# A minibinder on a tetratricopeptide repeat protein

The surface our binder covers has two parts: an exposed strand at the target's N-terminus, and the helices and loops beside it. The target is a tetratricopeptide repeat protein from Actinomycetota, and the binder is a 64-residue design built around β-strands.

Target sequence: MAVWIDEDGVLVRPPEGASIEDSPLRTMDISGFPDGIRQVMEEVKKIPGDPGAYRAAIVDWAEKGAASRYALSPDEVIARSQPRPIESAQAAACFELGQELWHRGAKDDAVPWWREAHRLCPENWTYKRQAWTFVTTETGQPPDLLQPPNDVYEGSWYADVVMLGGGEKYVNAPDL

Starting binder: RIRLLVIIDEDDDDNSIEITVIVFDDDDVSTYRYRSKDPDVTIPFRFRKNGKTFTVIVVYNRNR

Here is the predicted structure of the unmutated complex.
Amino acid sequence: MAVWIDEDGVLVRPPEGASIEDSPLRTMDISGFPDGIRQVMEEVKKIPGDPGAYRAAIVDWAEKGAASRYALSPDEVIARSQPRPIESAQAAACFELGQELWHRGAKDDAVPWWREAHRLCPENWTYKRQAWTFVTTETGQPPDLLQPPNDVYEGSWYADVVMLGGGEKYVNAPDL
Amino acid sequence: RIRLLVIIDEDDDDNSIEITVIVFDDDDVSTYRYRSKDPDVTIPFRFRKNGKTFTVIVVYNRNR
Repeated sequence: MAVWIDEDGVLVRPPEGASIEDSPLRTMDISGFPDGIRQVMEEVKKIPGDPGAYRAAIVDWAEKGAASRYALSPDEVIARSQPRPIESAQAAACFELGQELWHRGAKDDAVPWWREAHRLCPENWTYKRQAWTFVTTETGQPPDLLQPPNDVYEGSWYADVVMLGGGEKYVNAPDL
Repeated sequence: RIRLLVIIDEDDDDNSIEITVIVFDDDDVSTYRYRSKDPDVTIPFRFRKNGKTFTVIVVYNRNR
């Protein structure tokens, strides 16, 4: 996520997904990988993102300020900063409650709230990955992108990506 | 005058966040970083320009 703030304290771009570094997972040579892993990595390579373009946009703004084509008008920033649907807000609240319950040691009580977060906002794949981190810390097992990571959630990261329309639909790239 | 770029990198594999604040002041660029395993953070970044002290306070919640 990135936020651009001008000299007057004004946002000149909406809060947006941003990456300024290439992921090794996106750029590595996968030609020699076993088929199951290669299929996962092929979906990863489809995930939208152009760190080079985003770095170039930052440099342009650093050099030009308000004259940069990437510095948007206040009206355009507002137009791109729409509030999330109520279900997405409810999902976030459910996930935070599950996280708090887990941290307090009420682990069995956390699971239904994490499941509810996923039910309310299935397109937010990060709920499964965040919950996996809590459970993986307890068990010492790394997540398996092809298999369910634990009994908290049905399916796998790969299965969720495919259900949501593949790696192309995984995230929204910033509109530069 | 100064411009700010705030980048928040989330690592779902270890529940950590990294906050990078880049301060653009004419031809001068300064970078400040902070890493936390707490999903809720309030971080003051302090910097000085032209004899003045500026504080940027980053308030971030990972799921909000």

Every structure here, and every gain or loss in binding, comes from computation, not experiment. Each variant is compared with the reference, the best design so far, and swaps always refer to binder residues.

## The helical face and the first strand

We begin with N15->H/R64->H. N15 rests against target T133, and R64 forms a salt bridge with target E96. Predicted affinity is lower. H15 reaches target Q130 and F134 as well, while H64 hydrogen-bonds to target R84. Losing the salt bridge may outweigh these additions, though the swaps are not tested separately.

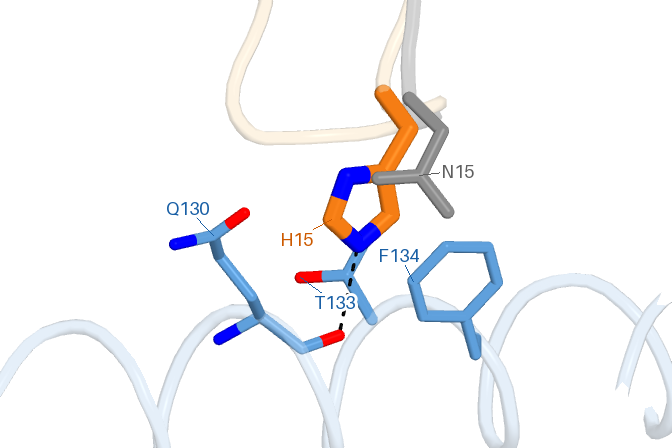
N15->H near target Q130, T133 and F134, with the old side chain gray, the new one orange and target residues blue. The close-ups each come from a single predicted structure, whose polar contacts are dashed; only those that persist from model to model count as bonds in the text.

Next comes R3->L/V6->Q/R64->S. R3 lies among target D6, E7, W61, A62 and G65, forming a salt bridge with E7. V6 pairs backbones with target V3, and R64 has its bridge to E96. This variant scores far below the reference. It cannot be placed reliably, perhaps because both salt-bridging arginines are gone.

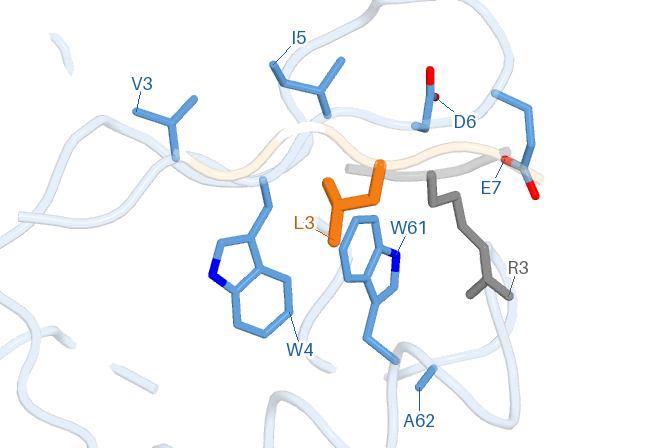
R3->L, laid onto the earlier design's pose, near target D6, E7, W61 and A62.

In R1->W/L4->A, the arginine touches target E7 and the leucine shares a backbone hydrogen bond with target I5. Predicted affinity is about the same. Both contacts survive, as we might expect at position 4, where the bond needs no particular side chain.

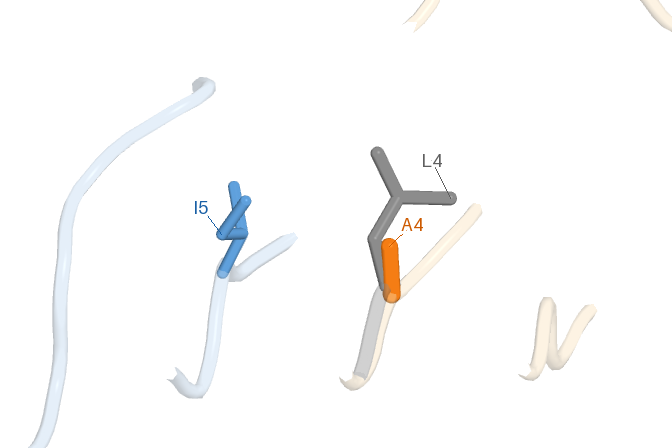
L4->A beside target I5.

Now take R3->F alone, replacing the arginine that sits between target E7 and W61. The modelled interaction gets much weaker. Again no dependable pose emerges, which suggests that a hydrophobic ring cannot stand in for a flexible, positive side chain beside acidic D6 and E7.

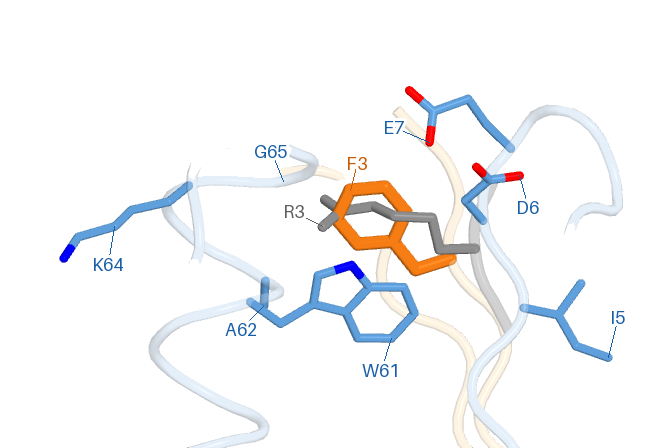
R3->F near target D6, E7, W61 and A62.

## The loops and the tail

R1->Q/D13->F changes the arginine touching target E7 and an aspartate salt-bridged to target R129. The pair is predicted to improve binding and becomes the reference. Q1 still touches E7, while F13 settles against target L25. Burying hydrophobic surface plausibly repays the lost bridge, although Q1 may contribute.

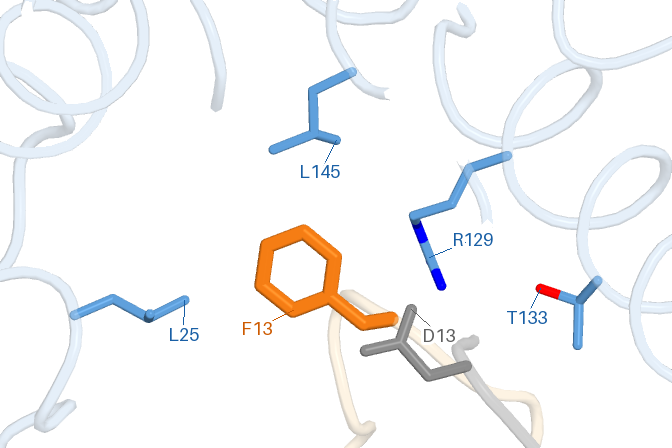
D13->F among target L25, R129, T133 and L145.

R62->M replaces a tail residue lying against target Q130. It is inferior by the score. Methionine only grazes Q130, and binder D40 loses a hydrogen bond to target Q99. Arginine's long, polar side chain probably suits this spot better.

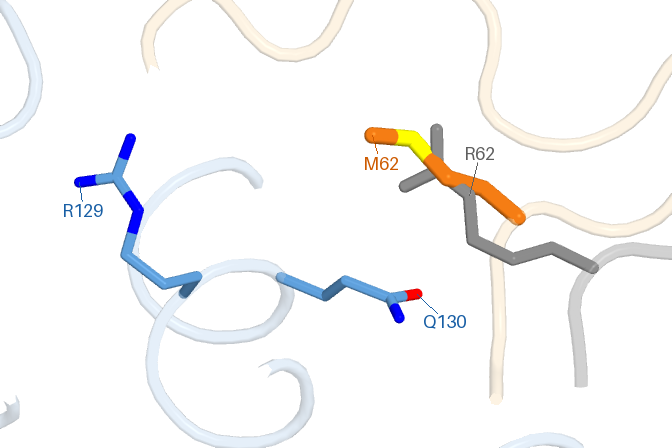
R62->M beside target R129 and Q130.

Then we have F24->L/N63->E. F24 contacts target W61 and A62, while N63 touches target F95 and hydrogen-bonds to Q130. Predicted affinity drops. L24 keeps both neighbours, but E63 loses the hydrogen bond and brings negative charge close to target E96, a likely source of repulsion.

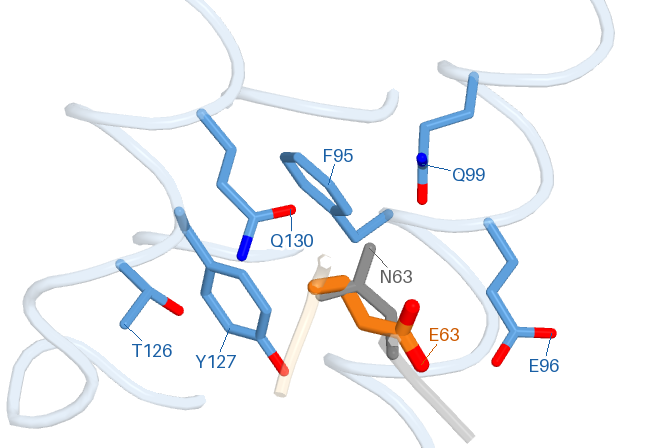
N63->E near target F95, E96, Y127 and Q130.

N63->F changes that same asparagine, between target F95 and Q130, by itself. It is predicted to impair binding. The ring touches target F95, Y127 and Q130, but the hydrogen bond to Q130 disappears, as does binder D40's to Q99. Polar pairing seems to matter more here than added bulk.

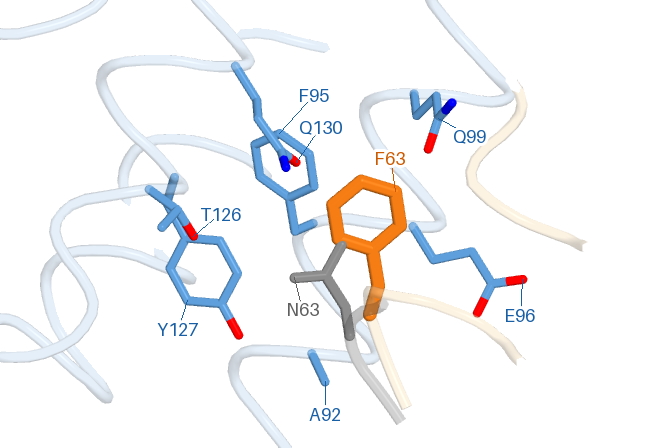
N63->F among target F95, Y127 and Q130.

## The sheet and its neighbours

L5->F concerns a first-strand leucine that leans on target W4 and I58. The modelled interaction gets stronger, and we carry this swap forward. F5 keeps both partners and adds target A2, I20 and Y54. The larger ring apparently fills a hydrophobic pocket that leucine only partly occupies.

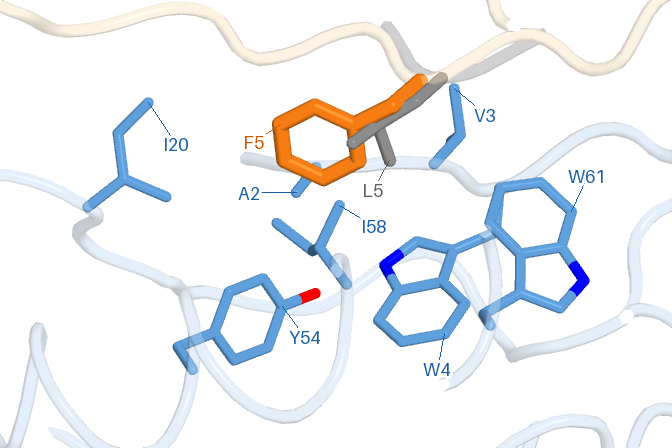
L5->F among target A2, W4, I20, Y54 and I58.

D40->N alters the aspartate hydrogen-bonded to target Q99. The variant scores level with the reference, which stays. N40 only brushes Q99, so that bond looks dispensable, or is offset by small gains at binder N15 and N63.

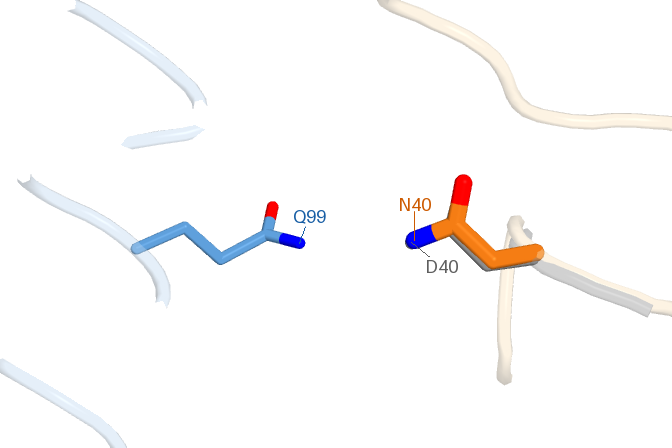
D40->N beside target Q99.

F5->L/F13->M/D40->I changes the ring in the target's W4 pocket, the ring against L25, and the partner of Q99. Predicted affinity is far lower. L5 retreats to target W4 and I58, M13 still meets L25, and I40 makes no lasting contact. Given the earlier single swap at position 5, the emptier pocket probably explains part of the loss.

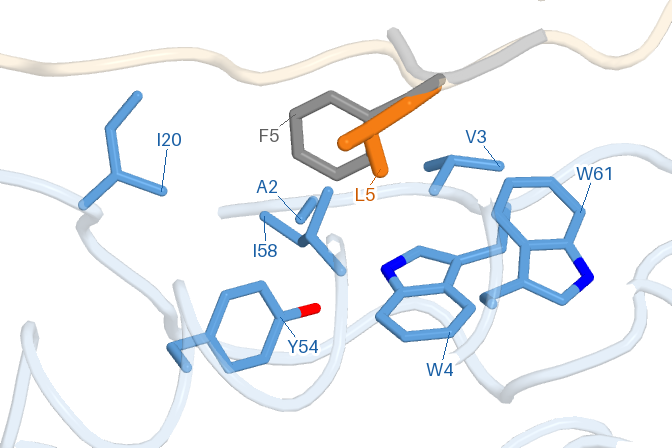
F5->L among target A2, W4, I20, Y54 and I58.

Consider I8->T/F24->Y/N63->L. I8 pairs backbones with target M1, F24 contacts target I58, W61 and A62, and N63 sits by F95, bonded to Q130. This combination scores below the reference. T8 adds a hydrogen bond to M1, but Y24 loses W61 and L63 loses Q130. Either loss could be responsible.

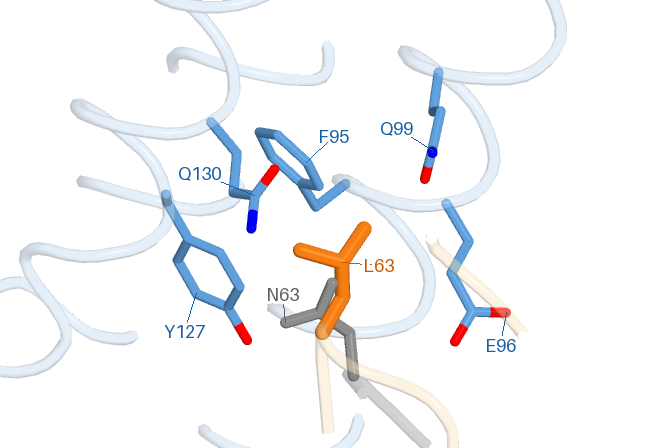
N63->L near target F95 and Q130.

In R3->K/I43->V/N50->G, only R3 has steady contacts, including its salt bridge to target E7 and a hydrogen bond to the backbone of A62. The variant is superior by the score and takes over as the reference. K3 keeps the bridge and rests against A62 without that hydrogen bond, while V43 and G50 stay clear of the target. Retaining the charge probably makes lysine acceptable, but the contacts do not explain the gain.

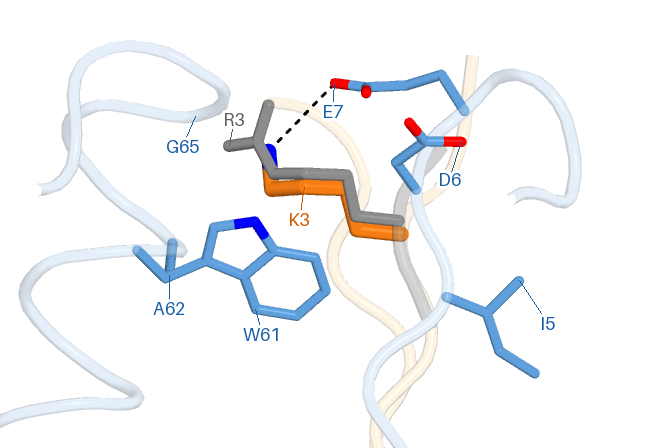
R3->K near target D6, E7, W61 and A62.

## The rim and the strand pairing

E10->D/K49->S changes two residues with no persistent hold on the target. Predicted affinity hardly moves, so the reference stands. Neither replacement engages the target, and binder D40 loses its bond to Q99 without evident net cost.

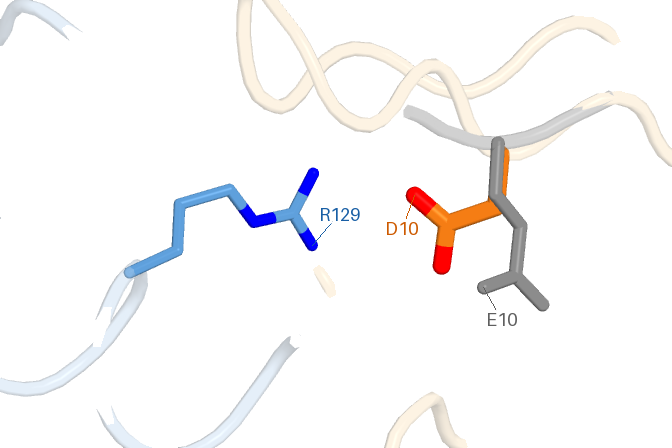
E10->D near target R129.

We revisit D40->N on the current reference, where the aspartate still bonds to target Q99. The modelled interaction is essentially unchanged. N40 skims target E96 and Q99, and binder E10 gains a salt bridge to target R129. Aspartate and asparagine again look interchangeable.

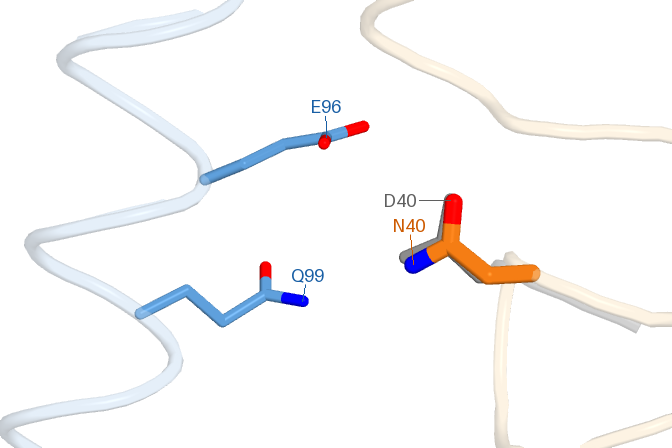
D40->N beside target E96 and Q99.

Next is I2->R/D11->Y/R62->N. I2 lightly touches target D6 and E7, D11 grazes R129, and R62 hydrogen-bonds to Q130 despite the target's positive R129 nearby. Together they are predicted to impair binding severely. R2 remains marginal, Y11 finds no steady partner, and the shorter N62 loses the bond to Q130. Binder K3 also loses contact with target D6 and A62, so the damage may be spread across both sites.

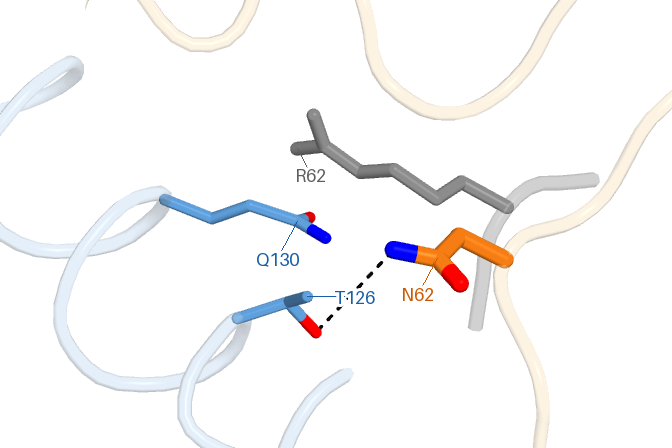
R62->N near target T126 and Q130.

L4->E/I7->V/I8->L lies wholly in the first strand. L4 and I8 pair backbones with target I5 and M1, and I7 nestles against target A2, A18, S19 and I20. The variant scores far below the reference. The backbone bonds persist, but the smaller V7 loses A18 and S19. Looser packing may contribute, as may the lower strand preference of glutamate and leucine compared with the residues they replace.

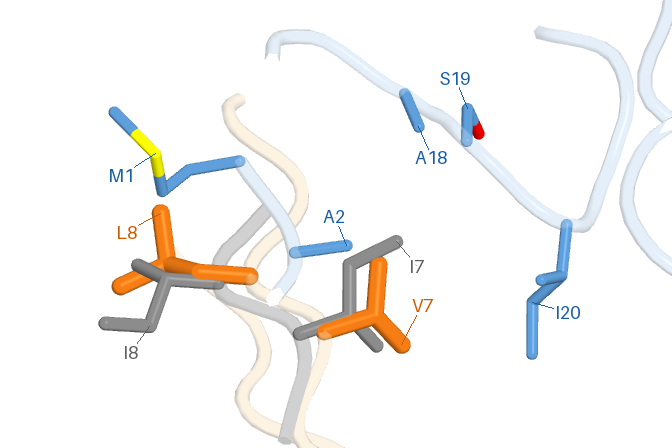
I7->V/I8->L beside target M1, A2, A18, S19 and I20.

D40->A/R62->D replaces the hydrogen-bond partners of target Q99 and Q130. Predicted affinity is lower. D62 keeps the Q130 bond and gains a salt bridge to target R129, which looks attractive. However, A40 lets go of Q99 and binder N63 loses its own bond to Q130, and these losses may outweigh the new charge pair.

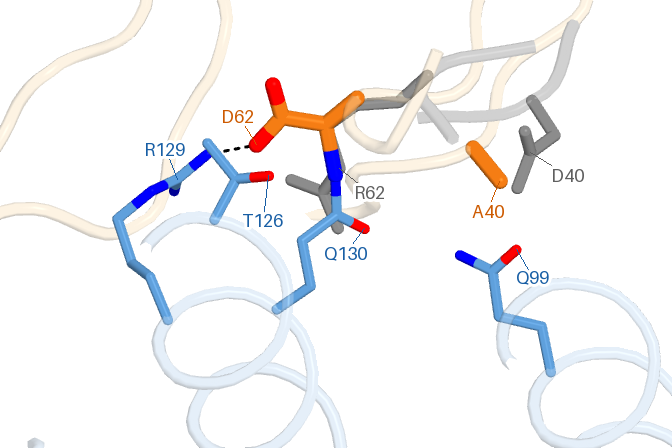
D40->A/R62->D near target Q99, R129 and Q130.

R48->E reverses a charge on the fourth strand, at a position with no sustained target contact. The variant scores about even with the reference. E48 also stays away from the target, which probably explains the indifference, although binder E10 picks up a salt bridge to target R129.

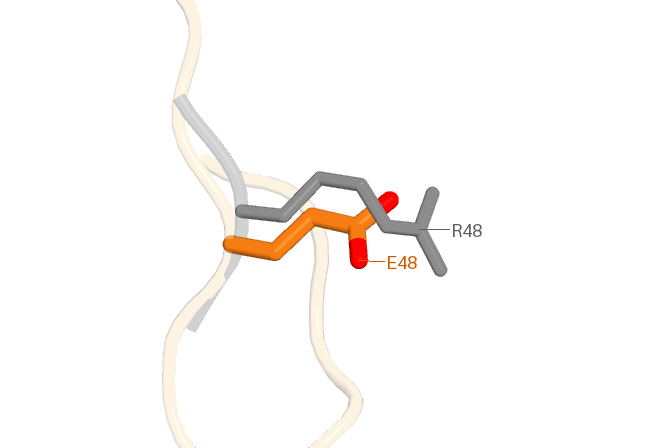
R48->E, with no target residue close enough to be drawn.

## The interface as a whole

The best design carries R1->Q/R3->K/L5->F/D13->F/I43->V/N50->G. Its predicted affinity is far higher than the starting binder's, and its interface is modelled with confidence.

Final binder: QIKLFVIIDEDDFDNSIEITVIVFDDDDVSTYRYRSKDPDVTVPFRFRKGGKTFTVIVVYNRNR

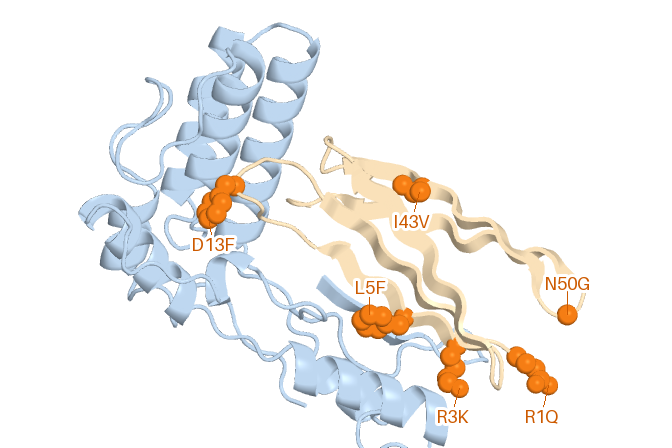
The final complex, with the target pale blue, the binder pale orange and side chains that differ from the start shown as orange spheres.

So what does this target want? The predictions favor a strand whose positions 4, 6 and 8 pair backbones with target I5, V3 and M1. Along it, they favor a positive side chain at 3 beside target E7, and phenylalanine at 5 in the pocket around target W4, Y54 and I58. With less direct evidence, they support isoleucine at 7 against target I20, and phenylalanines at 13 and 24 against target L25 and W61.

On the helical face, the predictions favor polar partners: binder R62 and N63 for target Q130, and binder R64 for target E96. Position 40 accepts aspartate or asparagine. They argue against hydrophobic replacements at 3, 62 or 63, a return to leucine at 5, and probably negative charge near target E96. An added salt bridge to target R129 does not by itself promise better predicted binding.